A nanobody against an Immunity protein 40 domain

A tryptophan, set on a strand, is the only aromatic residue in the site we are looking at. The rest is a mix of aliphatic, polar and charged residues in helices and loops. Our target is an Immunity protein 40 domain-containing protein from Pseudomonadota, and our binder is a nanobody. All structures here are predicted, and each outcome comes from comparing computed interfaces rather than from measurement.

Here is the target: MTFLPPELALQSISHREIVLPLNAAIEAVDYFASKQIHILGWEGWILAEDGRVGHGSAPQGTTNLEDLSPLDAAELCRQTIPIAAREWSRDHPDSTDRLHFCITILCEPVPKIART

And here is the starting nanobody: QLQLQESGPGLVKPSETLSLTCTVSGGSISDVLYYWGWIRQPPGKGLEWIGHILLSRFPEYNPSLENRVTISVDTSKNQFSLKLSSVTAADTAVYYCARTFVLNPRKTHRGQGTLVTVSS

In silico complex, binder last:
């Protein structure tokens, strides 16, 4: 979890992807905005009671944010993630599934400048 | 209450530019949550998406029309517009402006529509 503070990274249900519950997802979006890290989109993931992870009934989210500025992309995510969470809960009142948010960011290649 | 009102000429001559304006009340055209767009329905045919714009700055267009279409915004008037160049009789349709929620395209609010006829 390369670009998150440890307390947020520990909340991810994936080692490879940034996959966070609602409150941690919003904190991560705000953190990325503060570092001018470009968010490319988000999609919903479900953690089932039995531990299986997948898209399932989760919200599809928003993608293709590369043409927005980093701040506009973050604001779109900050506004849409809570709305999607509320609508999902309303539509699934008896579900034992736990909604999470997979956040995709733009990662830069590791530079070799430090060696030269 | 959100209202969308189309305005513009109902008759356009072939080869000229079709120009329509949508006036928005009860919401802001700069709202990050919504696409603002145009759809049309030619006589006897289904709905065809023309294009939309996000944040007043990021248009996307139907590939079949993209070389002839421009969607623009006047934020001071809370309006957005459609220009479709080089029109032919095939462009005769009822034109609707629309607001679409970015998370769910089924949550679309359309205007009443306006018939535009392309005729000599």
């Amino acid at each position: 979890m390369t670009f998150l503070p440890p307390e947020l990274a520990l909340q991810s249900i994936s080692h490879r992807e940034i996959v966070l519950p609602l409150n941690a997802a919003i904190e991560a979006v705000d953190y990325f905005a503060s570092k001018q890290i470009h968010i490319l989109g988000w999609e919903g993931w479900i953690l089932a009671e039995d531990g299986r992870v997948g898209h399932g009934s989760a919200p599809q989210g928003t993608t293709n944010l590369e043409d927005l500025s980093p701040l506009d992309a973050a604001e779109l995510c900050r506004q849409t993630i809570p709305i999607a969470a509320r609508e999902w809960s309303r539509d699934h009142p008896d579900s034992t599934d736990r909604l999470h948010f997979c956040i995709t960011i733009l990662c830069e290649p590791v530079p070799k400048i430090a060696r030269t | 209450q959100l209202q969308l009102q189309e305005s513009g000429p109902g008759l356009v001559k072939p080869s000229e530019t079709l120009s329509l304006t949508c006036t928005v009340s009860g919401g802001s055209i700069s709202d990050v949550l919504y696409y603002w767009g145009w759809i049309r329905q030619p006589p006897g045919k289904g709905l065809e998406w023309i294009g939309h714009i996000l944040l007043s700055r990021f248009p996307e267009y139907n590939p079949s029309l993209e070389n002839r279409v421009t969607i623009s915004v006047d934020t001071s008037k809370n309006q957005f517009s459609l220009k479709l160049s080089s029109v032919t009789a095939a462009d005769t349709a009822v034109y609707y402006c629309a607001r679409t929620f970015v998370l769910n395209p089924r949550k679309t609010h359309r205007g009443q529509g306006t018939l535009v006829t392309v005729s000599s």

Numbering is sequential along each chain, with no antibody scheme. At the start, the binder's CDR1 lays V32 against target L76 and Q79, and L33 against Q79 and I83. In CDR2, L55 rests on target D72, R57 forms a salt bridge with it, and F58 covers D67 and L68. In CDR3, L103 meets the target's tryptophan, W42, while K107 pairs with target E87.

We begin with L55D in CDR2, and predicted affinity is lower. The leucine lies against target D72, whereas the aspartate variant cannot be placed with confidence. Two neighboring carboxylates probably repel.

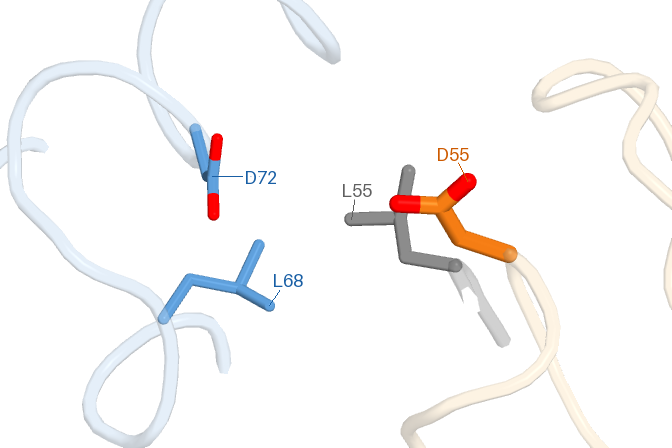
L55D beside target L68 and D72, with the old side chain gray, the new one orange and target residues blue. Only one of the repeated predictions is pictured each time, with dashes for its possible hydrogen bonds; the discussion ignores those that don't recur across predictions.

With L103P in CDR3, predicted affinity is lower than at the start. Leucine reaches target W42, G61, T80 and A84, and with proline no reliable arrangement emerges. Proline likely covers less of this patch, and it may also bend the loop.

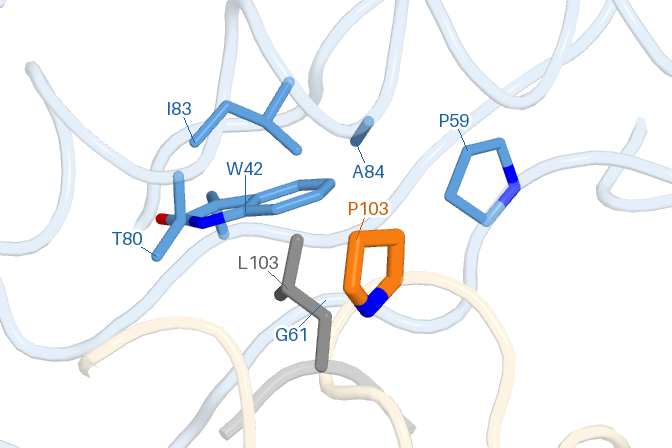
L103P among target W42, G61, T80 and A84.

In CDR1, the mutation L33Q lowers predicted affinity. Leucine touches target Q79 and I83; glutamine leaves the binder's position uncertain. A polar amide is plausibly a poor partner for the hydrocarbon of I83.

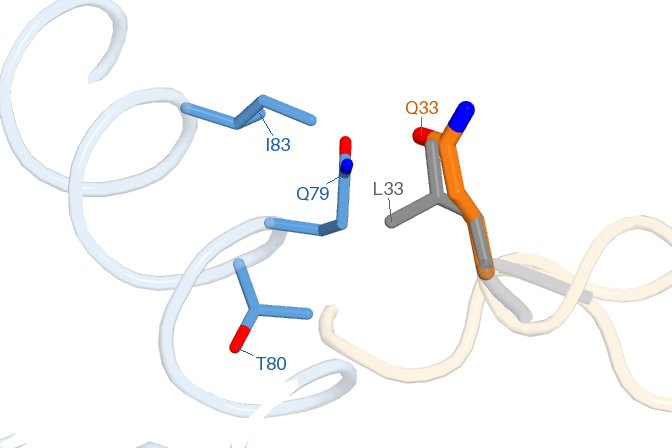
L33Q laid onto the earlier design's pose, with target Q79, T80 and I83.

Next door, V32G gives lower predicted affinity. Valine's contacts with target L76 and Q79 give way to a poorly defined complex. Glycine removes the side chain and loosens the backbone, and either could matter.

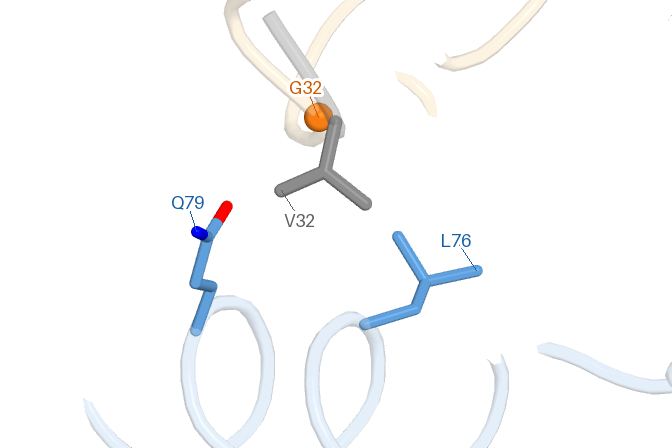
V32G with target L76 and Q79.

For V32A, predicted affinity is also lower than with valine. The binder again has no dependable placement, which suggests that one methyl group cannot replace valine's branch against target L76 and Q79.

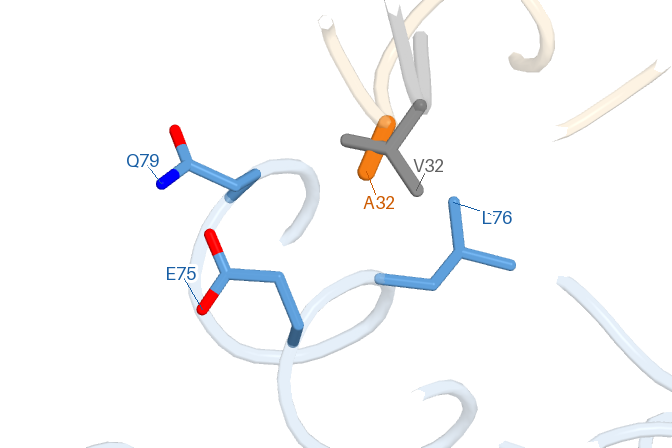
V32A near target E75, L76 and Q79.

Now take L33Y, whose predicted affinity is lower. Where leucine fits against target Q79 and I83, tyrosine yields no convincing fit. Its rigid ring may be too bulky for this spot on the helix.

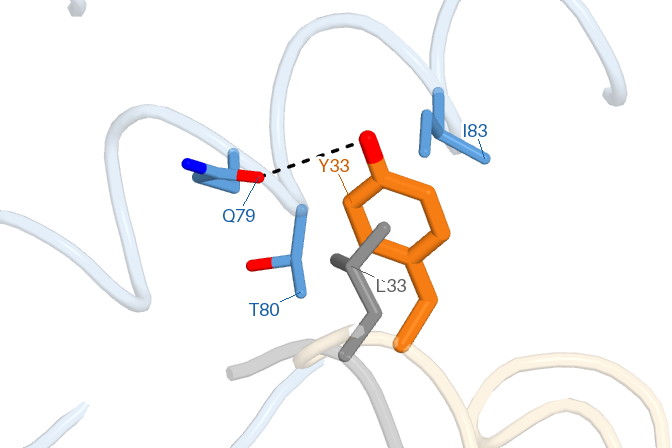
L33Y facing target Q79, T80 and I83.

The V32F variant comes out lower in predicted affinity. Its docking is too uncertain to read, but a phenyl ring may crowd target L76 and Q79, where valine sits. The starting sequence remains the best design so far.

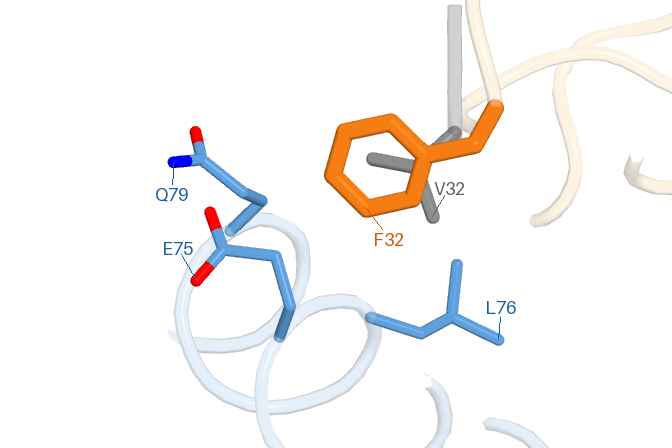
V32F alongside target E75, L76 and Q79.

Back in CDR2 we have F58Y, and predicted affinity is much higher. Phenylalanine lies on target D67 and L68. Tyrosine lies on L68 and D72 and adds hydrogen bonds to D72 and to the backbone of target S69. The only chemical difference is a hydroxyl, so the gain probably comes from tying the ring to polar partners while it still covers the leucine. This becomes the best design so far.

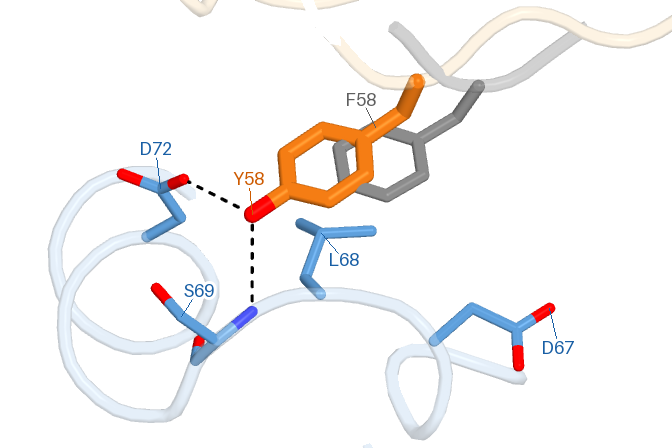
F58Y with target D67, L68, S69 and D72.

On that background, Y58R makes predicted affinity much lower. The arginine gives up the tyrosine's contacts and instead leans on target N64, hydrogen bonding to its backbone. Elsewhere, binder F101 gains contact with target I83, and binder K107 comes near the like charge of target R90. A flexible hydrogen bond donor seems a poor substitute for the ring and its hydroxyl.

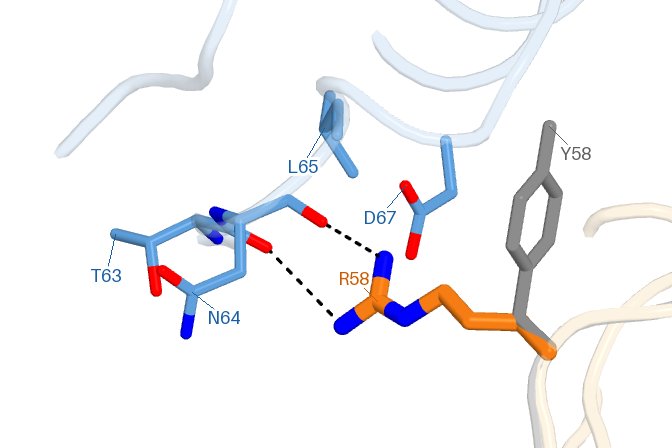
Y58R with target T63, N64, L65 and D67, the old binder laid onto the new pose.

Predicted affinity is far lower for Y58I as well. No trustworthy complex is modelled. Isoleucine's side chain cannot make the hydrogen bonds to target S69 and D72, so hydrophobicity alone appears insufficient.

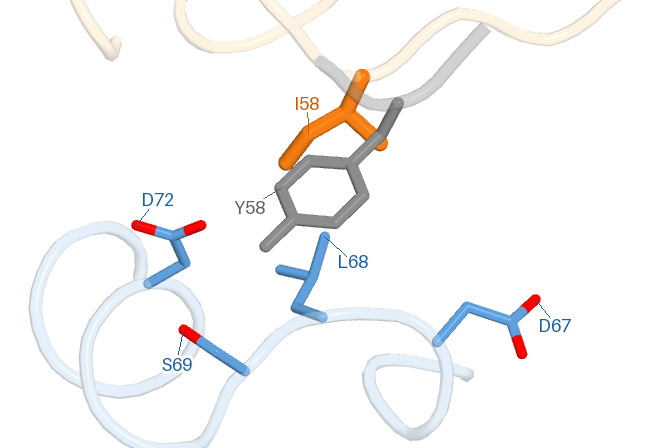
Y58I beside target D67, L68, S69 and D72.

Turning to CDR3, F101R leaves predicted affinity about the same. Phenylalanine only grazes target I83 and E87. Arginine forms a salt bridge with E87, but binder K107 loses its own, so one bridge may simply replace another. Binder L103 also picks up target I83, and binder N104 hydrogen bonds to target Q60, with no clear net benefit. We keep F101.

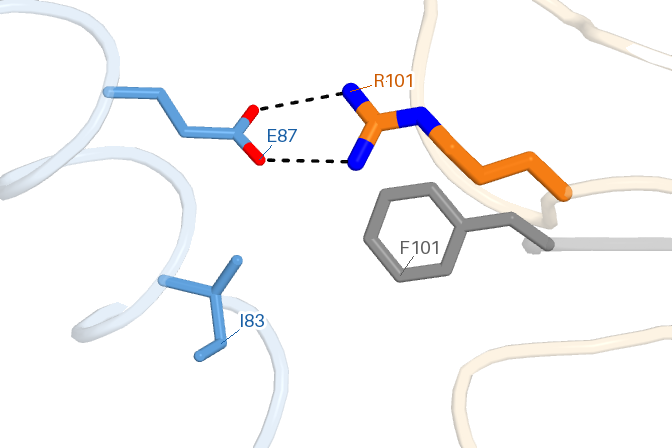
F101R with target I83 and E87.

One position along, V102E has a much lower predicted affinity. Valine makes only glancing contact with target L76 and T80, yet glutamate leaves the whole placement in doubt. A likely cost is putting a charge in a partly sheltered spot beside a leucine. Even a lightly engaged position can be selective.

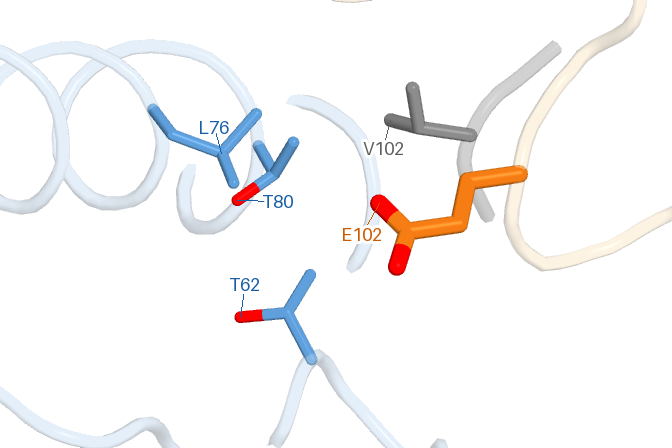
V102E superposed on the earlier design's pose, with target T62, L76 and T80.

With L55M in CDR2, predicted affinity is higher. Methionine keeps leucine's contact with target D72 and extends to E75, although binder V32 loses its contact with target L76. The longer, flexible chain can presumably lie along both acidic residues without bringing a charge of its own. The best design so far now carries F58Y and L55M.

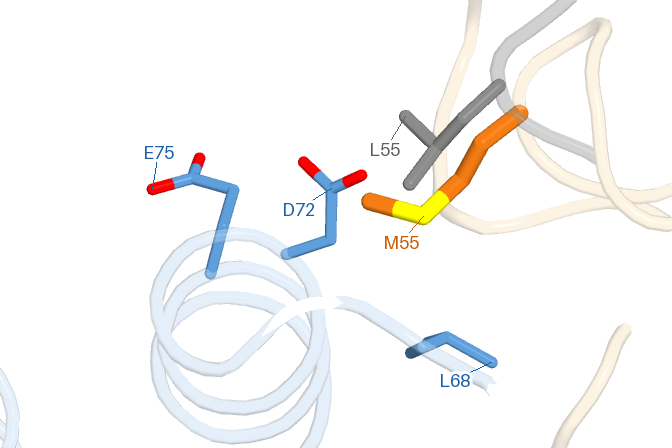
L55M near target L68, D72 and E75.

From there, Y58A sends predicted affinity far lower. In this background tyrosine contacts target D67, L68 and D72 and hydrogen bonds to D72 and the S69 backbone. With alanine the binder finds no settled position, consistent with losing both ring and hydroxyl.

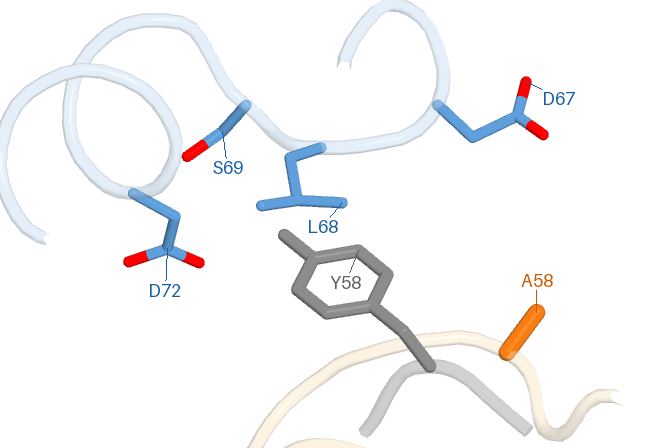
Y58A laid onto the earlier design's pose, with target D67, L68, S69 and D72.

For V32I in CDR1, predicted affinity is essentially unchanged. Valine now rests on target Q79, and isoleucine adds E75 without evident gain. Set beside glycine, alanine and phenylalanine, this suggests that a medium, branched side chain is what suits the position. Valine stays.

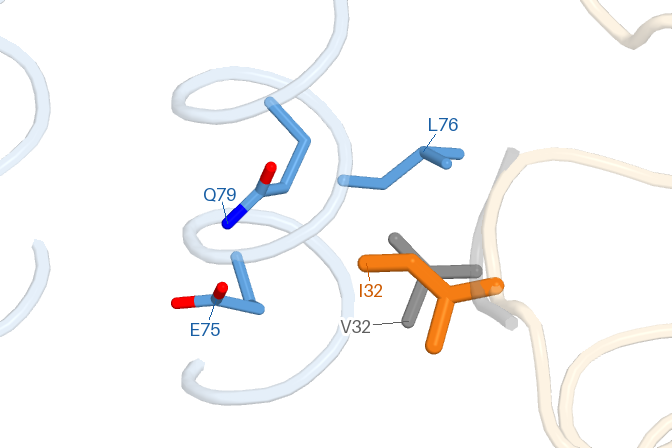
V32I with target E75, L76 and Q79.

The mutation L33V gives higher predicted affinity. Leucine at this stage touches target Q79, T80 and I83, and valine touches the same residues, so these contacts do not explain the gain. Elsewhere, binder F101 settles onto target I83, while binder Y58 loses target D67 and binder L103 loses target A84. Perhaps the shorter side chain lets the loops seat differently. L33V joins the best design so far.

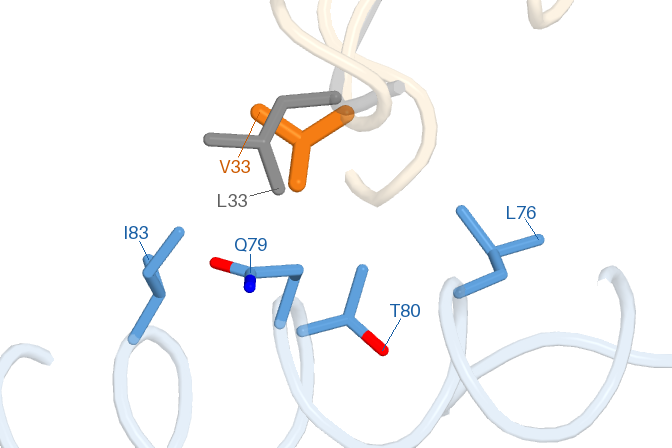
L33V among target L76, Q79, T80 and I83.

In the L54I variant, predicted affinity is lower. This CDR2 leucine just brushes target L68 and L76, and isoleucine keeps no consistent contact with the target. Branching closer to the backbone might withdraw that light touch or disturb the loop. We keep L54.

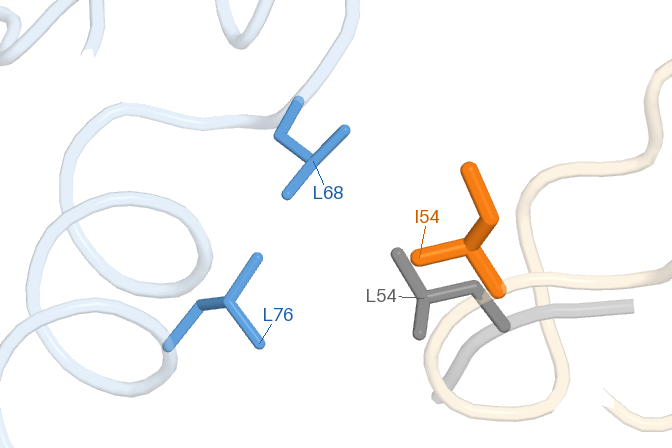
L54I beside target L68 and L76.

The best design overall therefore combines L33V, L55M and F58Y. Its predicted affinity is much higher than that of the start, and its interface is modelled with confidence.

Here is its sequence: QLQLQESGPGLVKPSETLSLTCTVSGGSISDVVYYWGWIRQPPGKGLEWIGHILMSRYPEYNPSLENRVTISVDTSKNQFSLKLSSVTAADTAVYYCARTFVLNPRKTHRGQGTLVTVSS

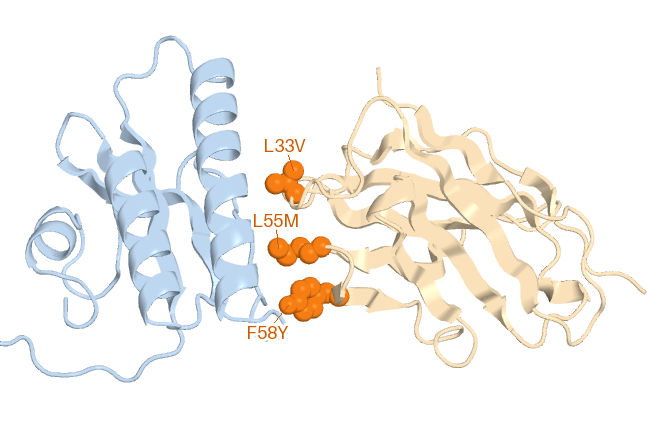
The whole final complex, with the target pale blue, the binder pale orange and the side chains that differ from the start as orange spheres.

So what does this target want from a binder? Above all, the predictions favor tyrosine at binder position 58, with a ring to cover target L68 and a hydroxyl for D72 and the S69 backbone. Nearby, they favor methionine at 55, lying along target D72 and E75, and leucine over isoleucine at 54. In CDR1 they favor compact, branched hydrophobic side chains against the helix: valine or isoleucine at 32, and valine at 33. In CDR3, leucine at 103 covers target W42, though it is compared only with proline. The modelled interface also holds salt bridges from binder R57 to target D72 and from binder K107 to target E87, but no variant mutates either residue.

On the binder, the predictions argue against acidic side chains at 55 and 102, proline at 103, aromatic rings at 32 and 33, glycine or alanine at 32, glutamine at 33, and giving up the tyrosine at 58.